A minibinder for the bS18 alanine N-acetyltransferase of Falseniella ignava

The starting design is a 90-residue helical minibinder that lays two helices and a C-terminal tail against its target, the [ribosomal protein bS18]-alanine N-acetyltransferase of Falseniella ignava. All complexes described here are computed, and the binding outcomes drawn from them are predictions, not measurements.

Target sequence: MQRLTGKQLTPAQKELIIESFSEFNDTLATFRTERDNPYTVYYIEEGIGYVAGVELAGELEILRCYISPAYRGQGYGYELLRSVLEQTTLERCFLEVRVSNQRARSLYERVGFVTLDVRRNYYKNPNEDAIIMEWSEANFDNETNFSH

Starting binder sequence: MEEIESEIEELLKKFMRFYRHYSRRRDDDDDDREKREKELKEIFRSAFNYLAKKFPSKDREKLEKRVSDYIAYIIQIDHQRRNNRDNAII

Here is the predicted structure of the unmutated complex.
Amino acid sequence: MQRLTGKQLTPAQKELIIESFSEFNDTLATFRTERDNPYTVYYIEEGIGYVAGVELAGELEILRCYISPAYRGQGYGYELLRSVLEQTTLERCFLEVRVSNQRARSLYERVGFVTLDVRRNYYKNPNEDAIIMEWSEANFDNETNFSH
Amino acid sequence: MEEIESEIEELLKKFMRFYRHYSRRRDDDDDDREKREKELKEIFRSAFNYLAKKFPSKDREKLEKRVSDYIAYIIQIDHQRRNNRDNAII
Repeated sequence: MQRLTGKQLTPAQKELIIESFSEFNDTLATFRTERDNPYTVYYIEEGIGYVAGVELAGELEILRCYISPAYRGQGYGYELLRSVLEQTTLERCFLEVRVSNQRARSLYERVGFVTLDVRRNYYKNPNEDAIIMEWSEANFDNETNFSH
Repeated sequence: MEEIESEIEELLKKFMRFYRHYSRRRDDDDDDREKREKELKEIFRSAFNYLAKKFPSKDREKLEKRVSDYIAYIIQIDHQRRNNRDNAII
């Protein structure tokens, strides 16, 4: 896994991210704006998948997690997220997920995220609540069982 | 310059915390959301102006742009996320 800024992306790494556009309603324009932000980070498993986020002062807001179709359902999403959360500089991580996305919620719970709150009617097309989830190094380190 | 850099990072971290808290409210009206976002921009612009007076820097214009660009981007990604089908495809 490599941690990269938007300016450090290779053409092959950009192609992996562009592959995901239809799944997240991204465009070349939104991707350019994202890469131009100096706090945007990409955690990439080459040819397999990535996590995109905004990272500042030990806090990461996860924007999306993507695994290429050939590698889905094989545990690569878990390993990628676990590798991200093992970064020693990362103290807290946040994300938002549709309440109906049980697969993503289960994955986040396995890596140690907990539900923090609910945003009513946050999502559009269709309207749906969002679950806000938090991971914290302090709470994770204080647990007596690191089995996840 | 290092003092103002550290203060700016703390300001941006506070913005993220406030924005997460602020955006947890139900948003049934686009006008109310726009008013809250404008209010947040003004609060953090004022906070930056205070820091820039306390810690004068020849790079003030560049630092101001960094703060405003970060705030605008965080608001923009919040709007984009509202239309996402999934945040994880695994």

On binder helix 1, L12 rests against target Y39 and L56, while R17 and R20 meet the acidic patch of target E59 and E61. On helix 3, Y70 and Y73 cover the surface around target N37 and Y39, D78 pairs with target R119, and R81 bridges target E61 and E96. In the tail, N87 and I89 hydrogen bond to the target's backbone, and I90 lies against target I67, R103 and L107. Each trial alters the parent sequence, meaning the best binder so far.

1. E9D/D27A/I89L is predicted to make no real difference to binding. The shorter D9 only grazes target L56, and position 27 has no lasting contact in either form. L89 gives up target R72 but keeps its other packing and its backbone bonds to target C65 and I67, which may be why it is tolerated. The parent sequence stands.

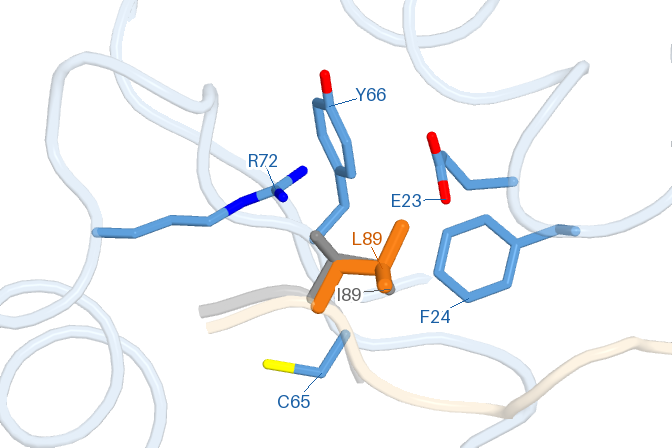
I89L beside target E23, F24, Y66 and R72, with the old side chain gray, the new one orange and target residues blue. Here and below, any dashes link polar atoms that lie close in one sampled model; a bond that most other predictions lack is treated as absent in the text.

2. When R66W/R81Q/R85Q is modeled, the complex is greatly destabilized. The binder cannot be placed reliably, so only the old contacts offer clues. R66 brushes target Y39 and R85 bonds to target R98 through its backbone, whereas R81 makes salt bridges that neutral glutamine cannot. Their loss is a plausible cause, although the changes are not separated.

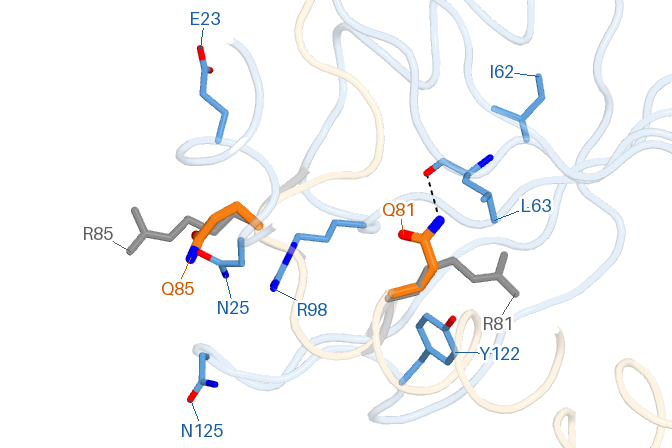
R81Q/R85Q with target residues including L63, R98 and Y122.

3. According to the structural model, M16K leaves predicted binding unaffected. Lysine lies against target E61 as methionine does and adds a salt bridge to it. The cost of stripping water from the new charge may cancel that attraction, and M16 stays.

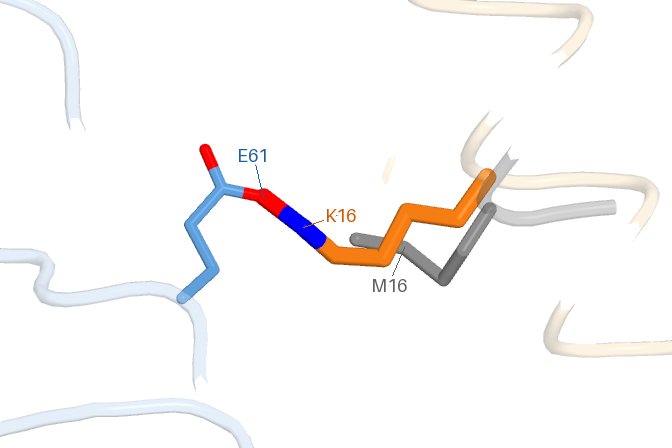
M16K next to target E61.

4. With Y19I, predicted binding gets worse. The tyrosine makes only glancing contact with target R119, and isoleucine has no persistent partner. So small a difference in contacts does not explain the loss.

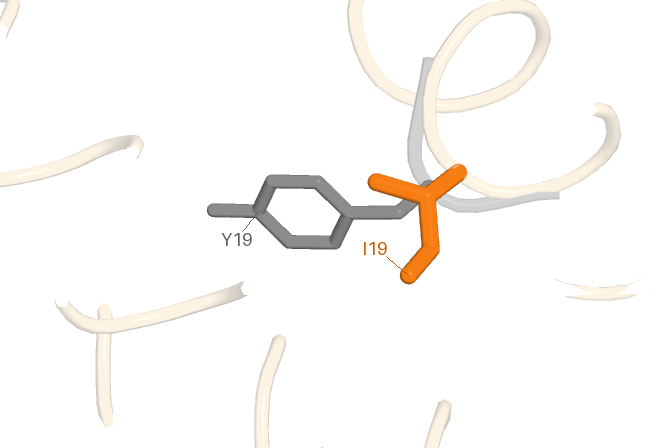
Y19I, with no target residue near enough to be drawn.

5. K13R is predicted to improve binding. Arginine keeps the lysine's packing against target A57 and E59 and adds a salt bridge to the latter, although binder R24 loses its bridge to target D117. The longer side chain and broad guanidinium group presumably reach this edge of the acidic patch more easily. The change enters the parent sequence.

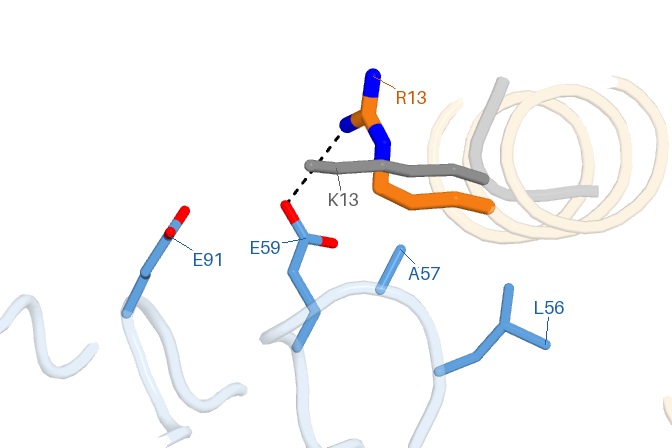
K13R with target L56, A57, E59 and E91.

6. When Y73R/R82E/N83L is modeled, the complex is destabilized. Y73 lies across target T33, E34 and N37, whereas arginine leaves the first two for target D36. E82 keeps its backbone bond to target K124 and adds a salt bridge, and L83 settles against the same lysine. Losing the aromatic face at 73 may outweigh these gains, but that change is not tested alone.

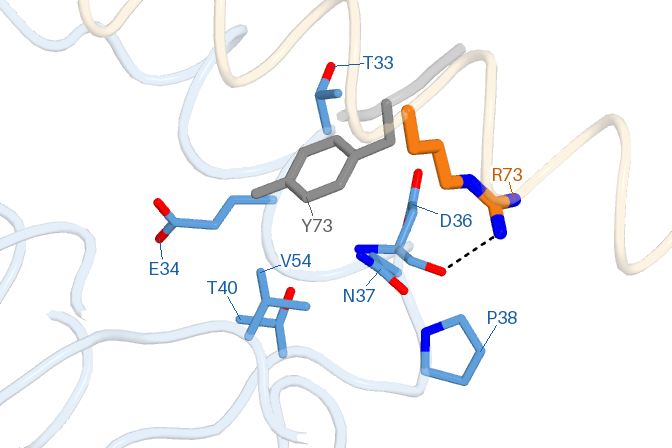
Y73R among target residues including T33, E34, D36 and N37.

7. According to the structural model, E9R/L12F/I90R sharply decreases predicted binding. No dependable arrangement of the complex emerges. In the parent sequence, L12 fits against target Y39 and L56, E9 skims the same pair, and I90 meets target I67, R103 and L107. Phenylalanine could crowd the first site, or R90 could be repelled by target R103; neither explanation can be singled out.

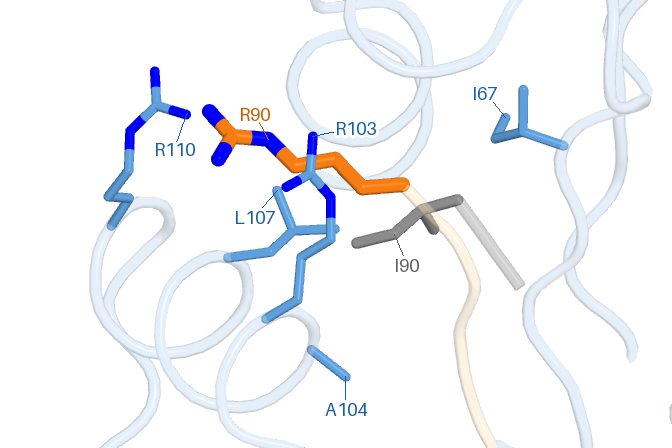
I90R with target I67, R103, A104, L107 and R110.

8. As for Y70H/I77R/D86S, predicted binding gets better. H70 stays against target Y39 and trades packing on target V54 for a hydrogen bond to target N37. R77 retains the contact with target L63 and adds a salt bridge to target E61, while S86 preserves the hydrogen bond to target N101. The added polar pairings may help, though the credit cannot be divided. All three changes are carried forward.

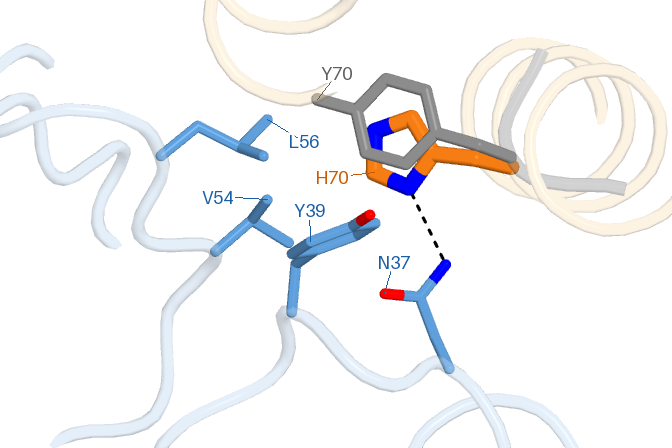
Y70H with target N37, Y39, V54 and L56.

9. I89K is expected to have no real effect on binding. Lysine loses contact with target Y66 and R72 but still lies along target E23 and F24, and the backbone bonds to target C65 and I67 persist. As with leucine, the main chain appears to matter more than the side chain. I89 is retained.

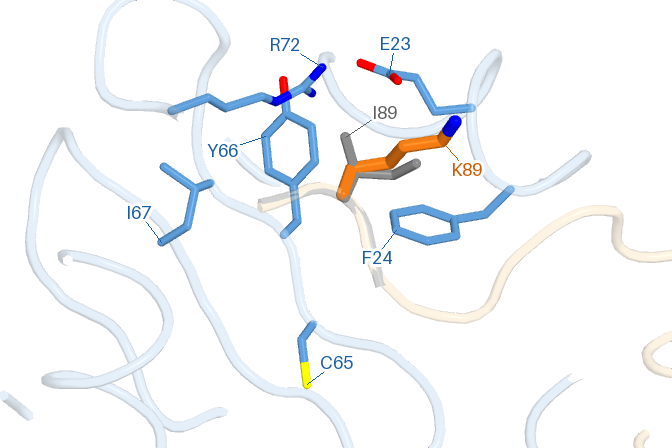
I89K with target E23, F24, C65, Y66, I67 and R72.

10. When S23Q/R25D/I90Q is modeled, the stability of the complex is essentially unaffected. Q23 loses the serine's hydrogen bonds to target R119, and D25 lets go of target N121. Q90 leaves the isoleucine's site for target R72 and a backbone bond to target G77. New contacts around the tail may offset the losses, and the parent sequence is unchanged.

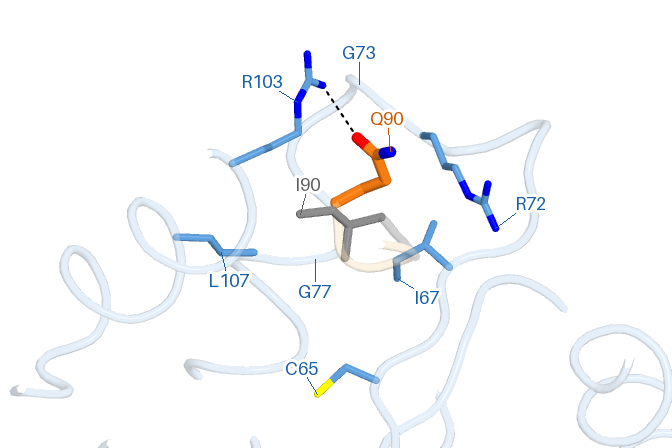
I90Q among target residues including I67, R72, G77 and L107.

11. According to the structural model, K14D/S23T/Y73F increases predicted binding. Position 14 has no regular partner before or after, T23 keeps a hydrogen bond to target R119, and F73 covers target T33, E34 and N37 as tyrosine does, suggesting that the hydroxyl is dispensable. Elsewhere, binder R13 gains a bond to the backbone of target A57 and binder N84 meets target F24, while the salt bridges of binder R13 and R77 disappear. The contacts identify no single cause, and all three changes join the parent sequence.

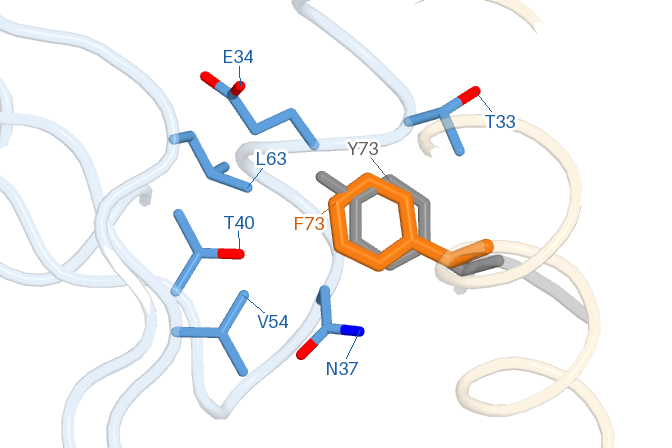
Y73F among target residues including T33, E34 and N37.

12. When it comes to M16F, predicted binding gets worse. Both side chains lie against target E61, but binder E9 loses its bond to the backbone of target A57, and binder R66 parts from target P38. Since flexible lysine is tolerated here, the rigid, bulky ring may shift the seating of the helices.

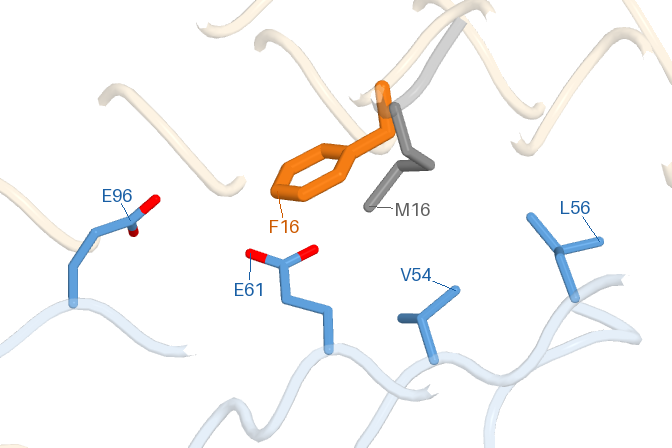
M16F with target V54, L56, E61 and E96.

13. R20K/R26E/R81K is predicted to impair binding. Both lysines form salt bridges with target E61 and E96, but K20 loses the arginine's contact with target I132 and sits near the like charge of target R119. E26 pairs with target R120 while surrendering a bond to its backbone and packing against target N121 and Y122. Added salt bridges apparently do not replace the packing and hydrogen bonding of the arginines.

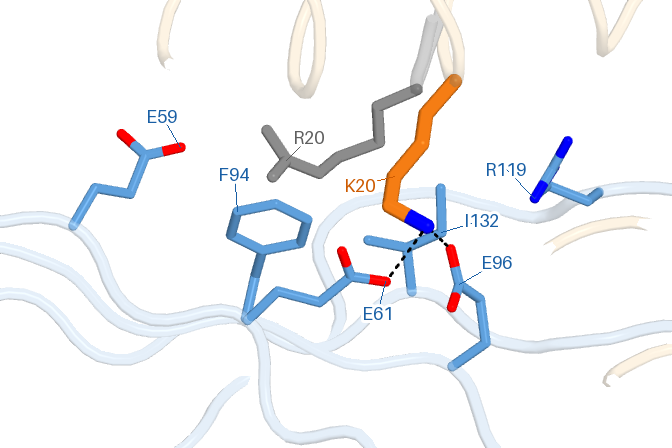
R20K with target E59, E61, F94, E96, R119 and I132.

14. When N83L/R85K/I89V is modeled, the complex is about as stable as before. L83 exchanges a hydrogen bond to target N125 for packing against target K124. K85 keeps the backbone bond to target R98, and V89 reproduces the isoleucine's contacts. These positions seem permissive, and none of the changes is adopted.

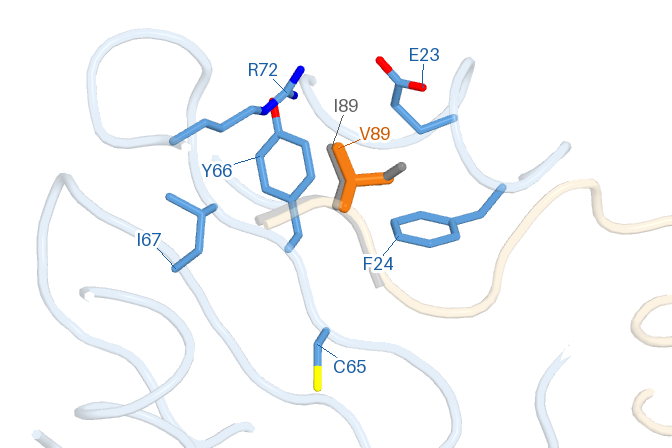
I89V with target E23, F24, C65, Y66, I67 and R72.

15. According to the structural model, Q80N leaves predicted binding where it is. Asparagine turns a marginal contact with target T30 into a hydrogen bond, and binder R77 regains its bridge to target E61. However, binder R82 loses a bond to the backbone of target Y122, and binder N84 leaves target F24. The exchanges may simply balance, and Q80 stays.

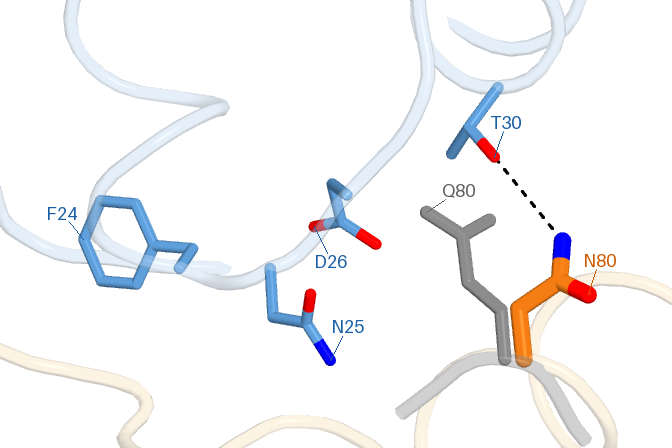
Q80N with target F24, N25, D26 and T30.

16. In the case of L12E/R20P/T23S, predicted binding gets much worse. E12 hydrogen bonds to target Y39 but abandons target L56. P20 makes a backbone bond to target R119, yet loses the salt bridge to target E61 and the packing against target F94 and I132; proline also tends to distort helices. S23 keeps its bond to target R119 and is the starting residue, so the other two changes are the likelier causes.

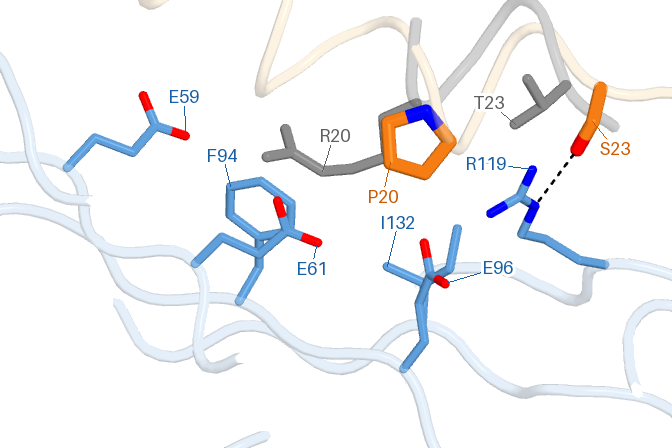
R20P/T23S among target residues including E61, F94, R119 and I132.

17. E9A/R13L/R81L is expected to weaken binding. A9 and L13 both lose hydrogen bonds to the backbone of target A57, along with some packing. L81 forfeits the salt bridge to target E96 and only skims target L63, Y122 and Y123. Nonpolar side chains seem poorly matched to these polar partners, though their separate effects are unknown.

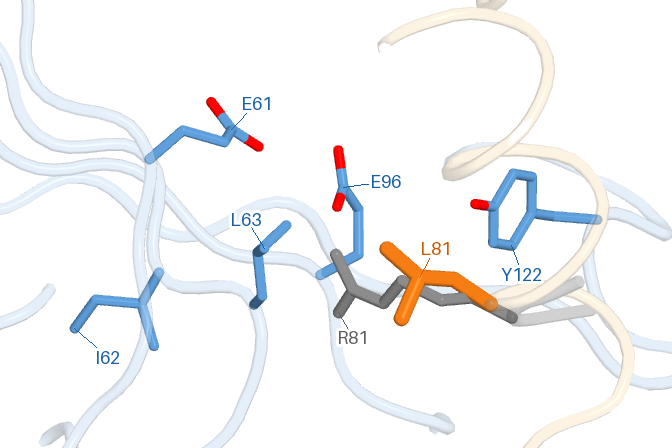
R81L with target E61, I62, L63, E96 and Y122.

The best design is the parent sequence established in trial 11. It carries K13R/K14D/S23T/Y70H/Y73F/I77R/D86S and is predicted to bind far better than the starting design, with a confidently modeled interface.

Final binder sequence: MEEIESEIEELLRDFMRFYRHYTRRRDDDDDDREKREKELKEIFRSAFNYLAKKFPSKDREKLEKRVSDHIAFIIQRDHQRRNNRSNAII

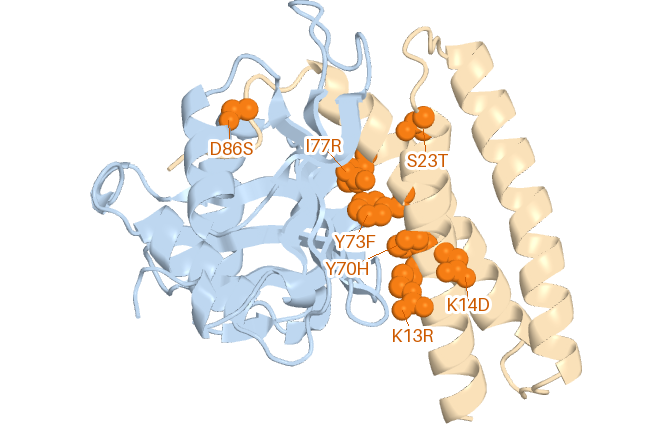
The whole final complex, with the target pale blue, the binder pale orange and side chains that differ from the start as orange spheres.

The predictions favor a binder that presents arginines to the acidic strand surface of target E59, E61 and E96, here from binder positions 13, 17, 20 and 81. Only at 13 is the advantage over lysine isolated, but every trial replacing R20 or R81 fares worse. Around these charges, the favored binder has leucine at 12 against target Y39 and L56, a flexible side chain at 16, tyrosine at 19, a small hydroxyl residue at 23 and an aromatic ring at 73. H70, R77 and S86 are supported as a group, while D78 and N87 make extensive polar contacts but remain untested.

The tail is held largely through backbone hydrogen bonds, and position 89 accepts isoleucine, leucine, valine or lysine. The predictions argue against phenylalanine at 16 and isoleucine at 19 and, less directly, against an aromatic or acidic residue at 12, proline at 20, a neutral residue at 81, and arginine at 73 or 90. They do not consistently reward an extra salt bridge, and favor one most clearly where existing packing is preserved.